# Nanobody mutants against 2-hydroxy-3-oxopropionate reductase

The target is 2-hydroxy-3-oxopropionate reductase from Bacillota, possibly one domain of it; the binder is a nanobody.

Target sequence: MPLFEAMGKNIIYCGNSGMGQHTKMANQIAIAGAVTGVAEAIIYAEKMGLDQNTMLNAISAGAAGSWQMTNNGPKMINHDTTPGFFIKHFVKDMNIALDCATKNNLELPVLKLVQSMYQDMIDHGEEDLGTQAIYEYYLHK

Starting binder sequence, the first incumbent: QVQLVESGGGLVQAEGSLRLSCLVSGDVSSFNVLGWYRQAPGKQREFVARIIAGVLINYADSVRGRFTISKDNSKKTLYLQMGSLQPEDTAVYYCRLVEGRTYWGQGTQVTVSS

Folding the sequences together gives this model.
Amino acid sequence: MPLFEAMGKNIIYCGNSGMGQHTKMANQIAIAGAVTGVAEAIIYAEKMGLDQNTMLNAISAGAAGSWQMTNNGPKMINHDTTPGFFIKHFVKDMNIALDCATKNNLELPVLKLVQSMYQDMIDHGEEDLGTQAIYEYYLHK
Amino acid sequence: QVQLVESGGGLVQAEGSLRLSCLVSGDVSSFNVLGWYRQAPGKQREFVARIIAGVLINYADSVRGRFTISKDNSKKTLYLQMGSLQPEDTAVYYCRLVEGRTYWGQGTQVTVSS
């Protein structure tokens, strides 16, 4: 019974909406890894002299595929930073997830790094760009 | 509470070198998004260099090839090795950490005499 009480208390403490809120946070955690993974794959393709669009098309239908690769990958390649989902909203969600993780003694090192990179973008006036603009952050121009 | 303290600034002649240090103390777990900025009199604070996760390093064009950013995770210390210094490098230099929120040091003065 102590385990259920601890889990119940942690869920209540982290959010008033309960399981729905935690599912949203898990979704944002997964997105953070996916969007940066896509950005790094596109950077790798450029550095190795691959056609970036050909590379994306070759891997998007397989195990590496994701909504981020299919929908944001082309935007990255074209340097299109227009929002579908704003950086400021993504950072807000990541902050909620990190706060909940901290309160439950859960370490999420990939999420911490990704949040810090997007927060750095916000500090430089990029809060109204789309989350795919992380690609420009890697390029630094 | 997280605190950043810069040191290593001073007066140096053109073409000289300085090494800046930034000691980070307090509850810092990742120490991964770090940078140096500078502010010359009458100008806005500007980017100098950053180091992300110990591996992704970027420099402002004006310092590329002359400055080197690095860190020591065990000492929680960020460094800026500055070479071939010019009078235009005269500024207050600030270290910056991003972890949850942004933290700034108080700054260290670098003055390059011609």
């Amino acid at each position: 019974m102590p385990l259920f009480e601890a889990m119940g208390k942690n869920i209540i403490y982290c959010g008033n909406s309960g399981m729905g809120q935690h599912t949203k946070m898990a979704n944002q955690i997964a997105i953070a890894g996916a969007v940066t993974g896509v950005a790094e794959a596109i950077i790798y393709a450029e550095k190795m002299g691959l056609d970036q669009n050909t590379m994306l098309n070759a891997i998007s239908a397989g195990a590496a595929g994701s909504w981020q690769m299919t929908n944001n990958g082309p935007k990255m390649i074209n340097h299109d930073t227009t929002p579908g989902f704003f950086i400021k909203h993504f950072v807000k969600d990541m902050n909620i997830a990190l706060d909940c993780a901290t309160k439950n003694n859960l370490e999420l090192p990939v999420l911490k790094l990704v949040q810090s990179m997007y927060q750095d973008m916000i500090d430089h006036g990029e809060e109204d760009l789309g989350t795919q603009a992380i690609y420009e952050y890697y390029l630094h121009k | 509470q997280v605190q950043l303290v810069e040191s290593g600034g001073g007066l140096v002649q053109a073409e000289g070198s300085l090494r800046l240090s930034c000691l980070v103390s307090g509850d810092v777990s990742s120490f991964n998004v770090l940078g140096w900025y500078r502010q010359a009199p009458g100008k806005q604070r500007e980017f100098v260099a950053r180091i992300i996760a110990g591996v992704l390093i970027n420099y402002a064009d004006s310092v590329r090839g002359r400055f080197t950013i690095s860190k020591d995770n065990s000492k929680k210390t960020l460094y800026l090795q500055m070479g071939s210094l010019q009078p235009e490098d005269t500024a207050v230099y600030y270290c910056r950490l991003v972890e949850g929120r942004t933290y700034w040091g108080q700054g260290t003065q670098v003055t390059v005499s011609s």

Structures and binding changes alike were computed by a model that scores predicted interfaces, not measured; residues are numbered sequentially along each chain.

## Arg50Asn

The first mutant changed Arg50, in the binder's CDR2. In the incumbent this arginine formed a salt bridge with target Asp120, its side chain hydrogen-bonded to the backbone of target Tyr137, and it lay against target Tyr137 and His140.

Should the binder carry Arg50Asn, its affinity for the target was predicted to fall. The model could not place Asn50 reliably, so its new contacts cannot be read. The likely reason is charge: asparagine is neutral and cannot replace a salt bridge to Asp120. Arg50 stayed.

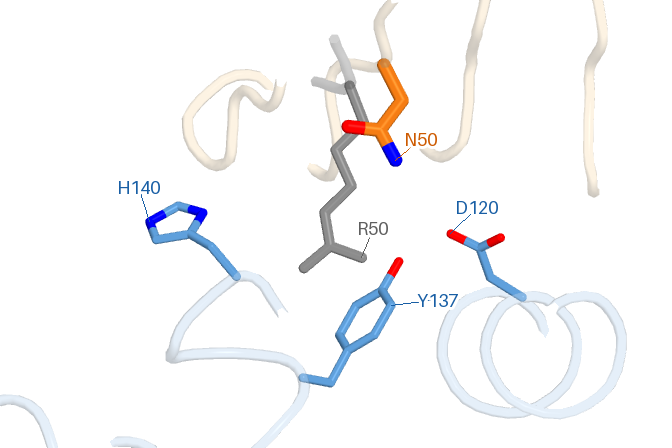
Close-up of Arg50Asn, with target residues Asp120, Tyr137 and His140. These views use one predicted model apiece and draw its polar contacts as dashes; the discussion ignores those that don't recur across predictions.

## Phe31Leu, Ala53Gly and Arg96Lys

This mutant carried three mutations, one in each CDR. Phe31 in CDR1 had no steady contact with the target. Ala53 in CDR2 rested against target Leu113. Arg96 in CDR3 formed salt bridges with target Asp120 and Asp123.

With Phe31Leu, Ala53Gly and Arg96Lys together, the binder was predicted to hold the target far more tightly. Leu31 still had no steady contact, and Gly53 only grazed Leu113. Lys96 kept both salt bridges and also lay against Asp123. Elsewhere, the binder's unmutated Asn32 gained a side-chain hydrogen bond to the backbone of target Lys112, another hydrogen bond to target Ser116, and contact with Leu113. In exchange, the binder's Ser29 lost its hydrogen bond to Lys112, and Arg50 no longer touched His140. The Asn32 contacts may have contributed, but this mutant cannot show which mutation mattered. All three were carried into the new incumbent.

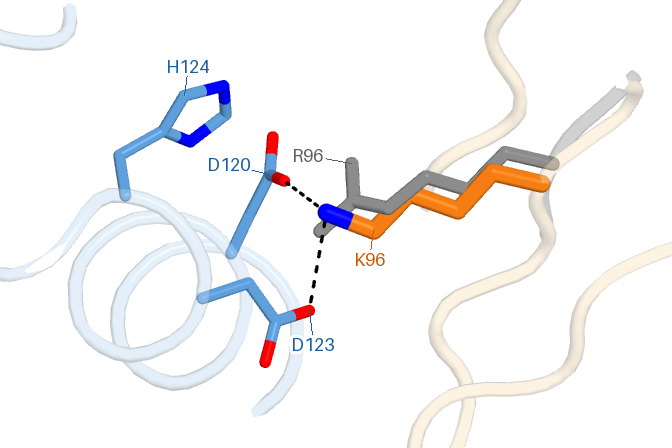
Close-up of Arg96Lys, with target residues Asp120, Asp123 and His124.

## Thr102Gly

Thr102 sits in CDR3. In the incumbent it hydrogen-bonded to target Asp123 and packed against it.

Bearing the Thr102Gly substitution, the binder was predicted to bind the target less strongly. Gly102 came only loosely near target Gln119 and Asp123. The surroundings rearranged too: the binder's Tyr37 exchanged its hydrogen bond to target His124 for one to Asp120, Lys96 and Trp104 moved against His124, and Asn32 and Val33 lost contact with Ser116 and Asp120 respectively. The simplest inference is that glycine, having no side chain, could not supply the lost hydrogen bond. Thr102 stayed.

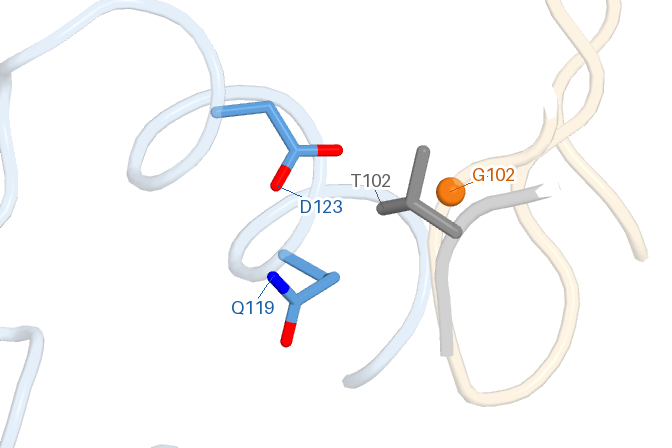
Close-up of Thr102Gly, with target residues Gln119 and Asp123.

## Tyr59Trp

Tyr59, near the end of CDR2, made only slight contact with target His140.

Here Tyr59Trp raised predicted binding. Trp59 touched His140 just as lightly as the tyrosine had, and no other contact changed noticeably. Tryptophan is the larger aromatic, but the contacts do not explain the gain. Trp59 was carried forward into the incumbent.

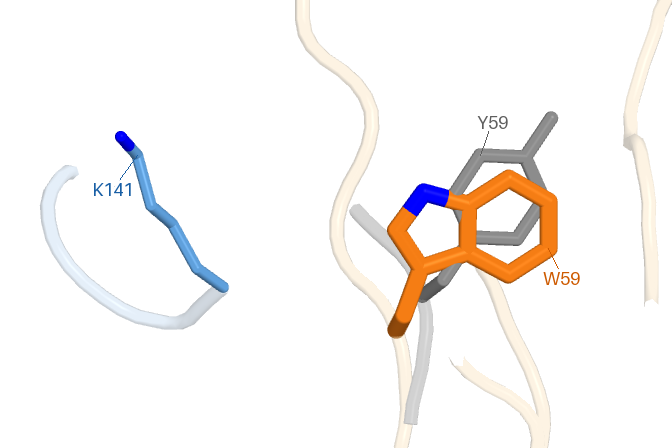
Close-up of Tyr59Trp, with target residue Lys141.

## Asn58Ser

Next to Trp59, the incumbent's Asn58 lay against target His140.

The Asn58Ser mutant was predicted to engage the target less strongly than the incumbent did. Ser58 made only glancing contact with His140. The binder's Phe47 also came away from His140, and Asn32 lost both its hydrogen bond to Ser116 and its packing there. Serine is shorter than asparagine, so reduced reach probably accounts for at least the local loss. Asn58 stayed.

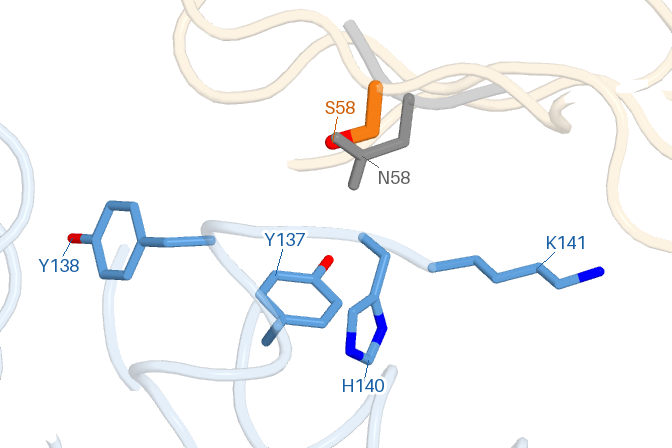
Close-up of Asn58Ser, with target residues Tyr137, Tyr138, His140 and Lys141.

## Ser30Leu, Trp59Tyr and Lys96Arg

This mutant combined one new mutation with two reversals to starting residues. Ser30 in CDR1 sat near target Lys112 without firm contact. Trp59 grazed His140. Lys96 held its salt bridges to Asp120 and Asp123 and packed against Asp123.

Quick pass on Ser30Leu, Trp59Tyr and Lys96Arg: the combination seemed, by prediction, to hurt binding badly. None of the three new residues could be placed with confidence, so there are no contacts to compare, and the loss cannot be divided among them. The incumbent kept Ser30, Trp59 and Lys96.

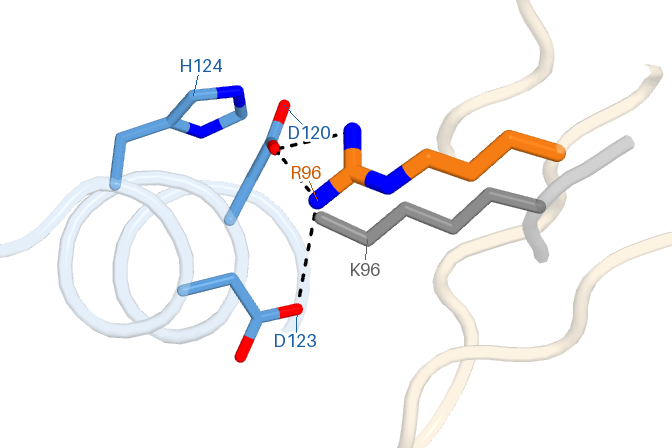
Close-up of Lys96Arg, with target residues Asp120, Asp123 and His124.

## Glu99Tyr

Glu99, in CDR3, lay close to target Lys112 and Ser116 but made little direct contact with either.

Should the binder carry Glu99Tyr, its affinity was predicted to fall sharply. Yet Tyr99 gained a hydrogen bond to Lys112 and packed against it, so the listed contacts alone would not suggest a loss. One possible cost is the removal of a negative charge near a positively charged lysine. Glu99 stayed.

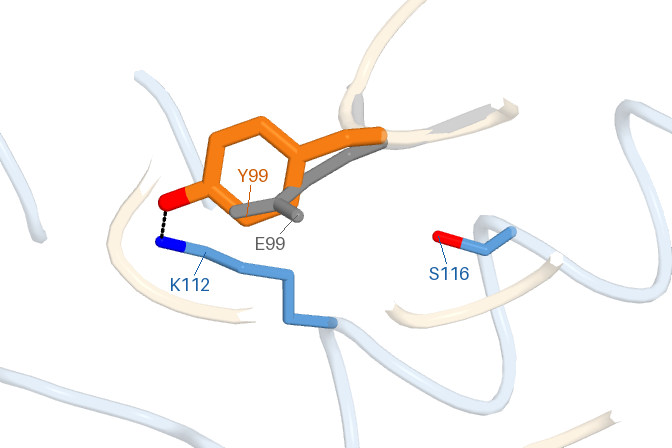
Close-up of Glu99Tyr, with target residues Lys112 and Ser116.

## Gly100Asn

Gly100 follows Glu99 in CDR3. Its contribution came from its backbone, which hydrogen-bonded to target Gln115.

With Gly100Asn, the binder was predicted to hold the target far less tightly. The backbone hydrogen bond to Gln115 survived, and the binder's Ser29 even gained one to Lys112, while Phe47 lost its contact with His140. Since the bond at position 100 was intact, the trouble may lie in the added bulk of a side chain where glycine had none. Gly100 stayed.

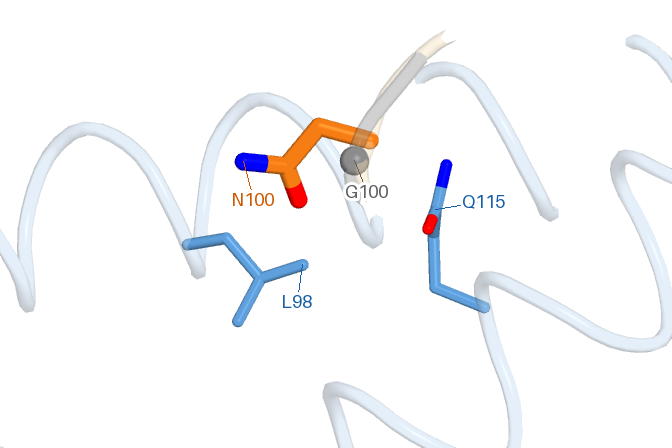
Close-up of Gly100Asn, with target residues Leu98 and Gln115.

## Asn58Gln

This mutant returned to position 58, where the incumbent's Asn58 still packed against target His140.

Bearing the Asn58Gln substitution, the binder was predicted to bind the target more strongly. The side chain of Gln58 hydrogen-bonded to the backbone of target Tyr137 and Tyr138, and it kept its packing on His140. Glutamine has the same amide group as asparagine on a longer side chain, and that extra reach plausibly made the new bonds possible. Gln58 was carried forward into the incumbent.

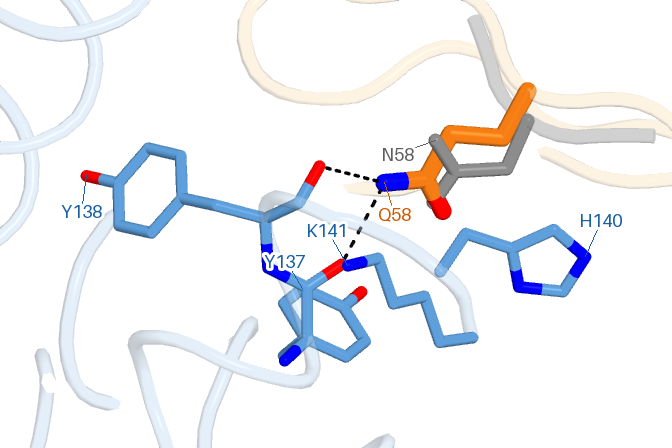
Close-up of Asn58Gln, with target residues Tyr137, Tyr138, His140 and Lys141.

## Ile52Val, Gln58Glu and Gly100Val

Three mutations came together again. Ile52 in CDR2 packed against target Met117 and Tyr137. Gln58 held the hydrogen bonds and His140 contact just described. Gly100 kept its backbone hydrogen bond to Gln115.

Here Ile52Val, Gln58Glu and Gly100Val together lowered predicted binding by a large margin. The model gave no trustworthy placement for any of the three, so the contacts cannot explain the loss, and no single mutation can be blamed. The incumbent was unchanged.

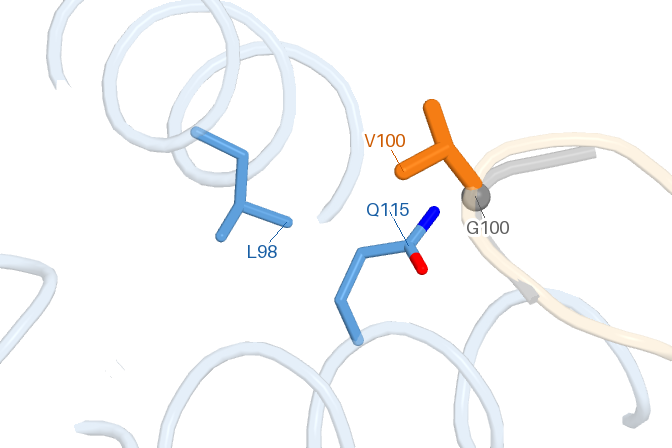
Close-up of Gly100Val, with the mutant laid onto the earlier design's pose and target residues Leu98 and Gln115.

## Gln58Leu

This mutation tested position 58 alone, replacing the Gln58 that bonded to the backbone of Tyr137 and Tyr138 and packed on His140.

The Gln58Leu mutant was predicted to engage the target far less strongly than the incumbent did. Leu58 still packed against His140, but both hydrogen bonds vanished, and the binder's Asn32 lost its packing on Ser116. Leucine's side chain is nonpolar and cannot hydrogen-bond, which probably explains much of the drop. Gln58 stayed.

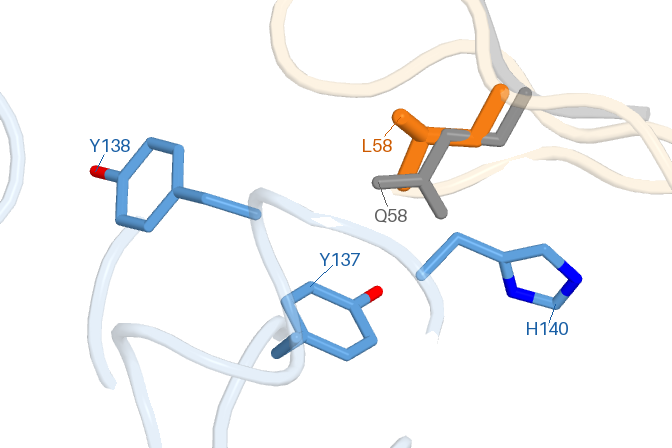
Close-up of Gln58Leu, with target residues Tyr137, Tyr138 and His140.

## Glu99Leu

Glu99 was changed once more, from the same loose position near target Lys112 and Ser116.

Quick pass on Glu99Leu: it seemed, by prediction, to hurt binding severely. The binder's whole pose shifted, leaving Leu99 against target His140. Asn32 lost its hydrogen bonds to the Lys112 backbone and to Ser116, along with its contact with Leu113. Like tyrosine, leucine lacks glutamate's negative charge, so the same inference remains possible here. Glu99 stayed.

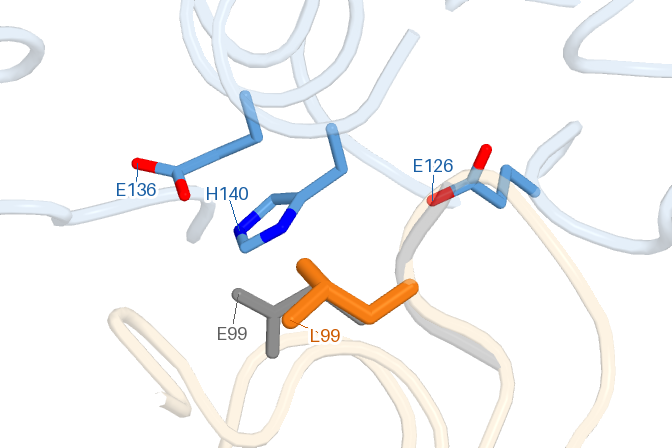
Close-up of Glu99Leu, with the old binder laid onto the new pose and target residues Glu126, Glu136 and His140.

## Asn32Tyr, Leu56Met and Thr102Ser

The incumbent's Asn32 in CDR1 hydrogen-bonded to the Lys112 backbone and to Ser116, and packed on Leu113 and Ser116. Leu56 in CDR2 packed on target Tyr138. Thr102 hydrogen-bonded to Asp123 and packed on it.

Should the binder carry Asn32Tyr, Leu56Met and Thr102Ser, its affinity was predicted to fall by a large margin. Tyr32 packed on Lys112 and Leu113 but made neither of asparagine's hydrogen bonds. Met56 still packed on Tyr138. Ser102 kept the hydrogen bond to Asp123 but lost the packing. The largest contact change was at position 32, though the mutations were not separated. None was carried forward.

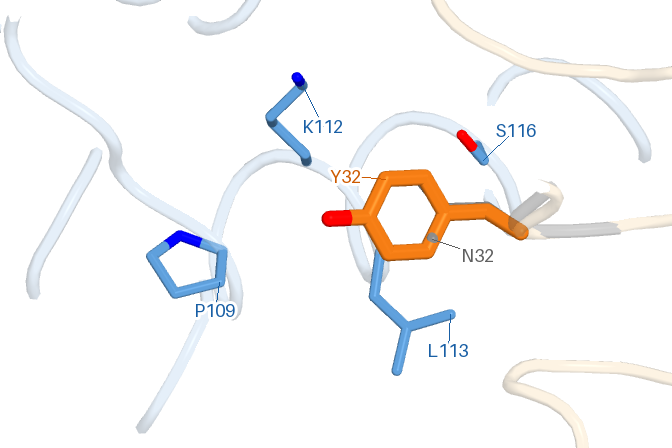
Close-up of Asn32Tyr, with target residues Pro109, Lys112, Leu113 and Ser116.

## Ile52Tyr

Ile52 was now changed by itself; it packed on target Met117 and Tyr137.

With Ile52Tyr, the binder was predicted to hold the target far less tightly. Tyr52 kept both contacts and added Tyr138. Meanwhile Asn32 lost its hydrogen bond and packing at Ser116, and Phe47 came away from His140. The larger side chain may have disturbed those neighbors. Ile52 stayed.

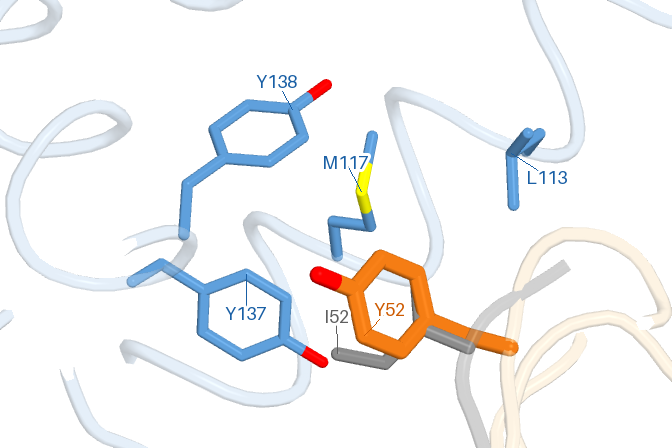
Close-up of Ile52Tyr, with target residues Leu113, Met117, Tyr137 and Tyr138.

## Lys96Arg

This mutant tested Lys96 alone, which formed salt bridges with Asp120 and Asp123 and packed on Asp123.

Bearing the Lys96Arg substitution, the binder was predicted to bind the target far less strongly. Arg96 retained both salt bridges but not the packing on Asp123. The binder's Val33, Val98 and Thr102 also lost packing on Met117, Asp120 and Asp123 respectively. Both side chains are positively charged, so charge alone cannot explain the loss; arginine's greater bulk may fit less well. Lys96 stayed.

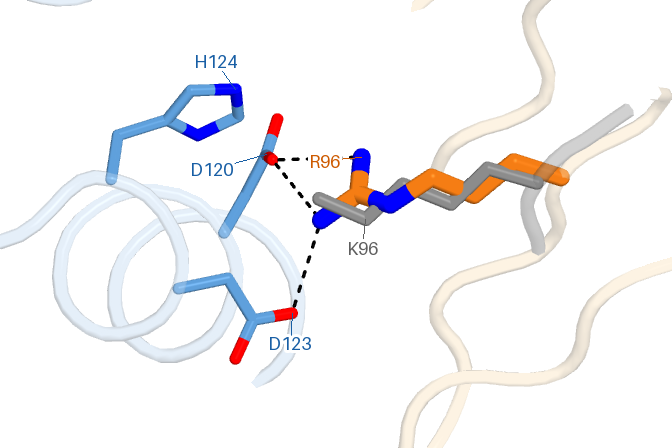
Close-up of Lys96Arg, with target residues Asp120, Asp123 and His124.

## The final design

The overall best design was the incumbent carrying Phe31Leu, Ala53Gly, Asn58Gln, Tyr59Trp and Arg96Lys. It was predicted to bind far more strongly than the starting binder.

Final binder sequence: QVQLVESGGGLVQAEGSLRLSCLVSGDVSSLNVLGWYRQAPGKQREFVARIIGGVLIQWADSVRGRFTISKDNSKKTLYLQMGSLQPEDTAVYYCKLVEGRTYWGQGTQVTVSS

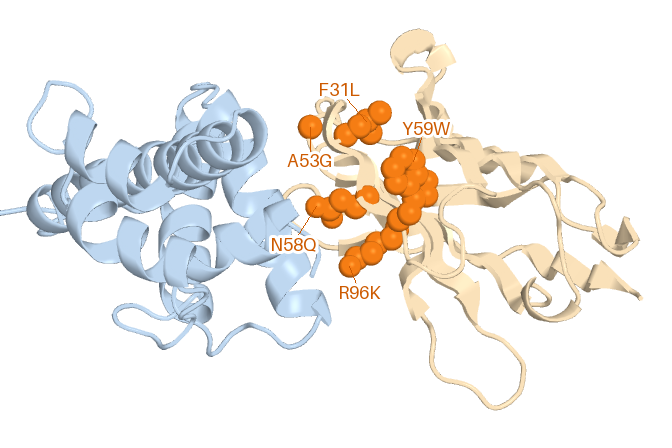
The whole final complex, with the target pale blue, the binder pale orange, and side chains that differ from the start shown as orange spheres.

## What this target wants from a binder

The predictions favor positive charge facing target Asp120 and Asp123. Arg50 and Lys96 supply it, and at position 96 lysine was preferred to arginine in the improved design. Thr102 adds a hydrogen bond to Asp123; glycine there was unfavorable, while serine was tried only in combination.

Position 58 favors a long, polar, uncharged side chain able to reach the backbone of Tyr137 and Tyr138. Serine was too short and leucine could not form the bonds; glutamate remains unresolved because it came with other changes. Beside it, tryptophan was favored over tyrosine at position 59, for reasons the contacts leave open.

Ile52 suits the surface of Met117 and Tyr137, and a bulky tyrosine there is best avoided. Glu99 and Gly100 also appear worth keeping: both replacements tested alone at 99 fared badly, as did asparagine at 100. Asn32 makes a promising set of polar contacts with Lys112 and Ser116, but its only replacement came alongside others, so its importance is likely rather than shown. The separate effects of Leu31 and Gly53 remain unknown.

The broader lesson is that added contacts did not guarantee better predicted binding. Tyr99 and Tyr52 both touched more of the target locally, yet both mutants were predicted to be much weaker.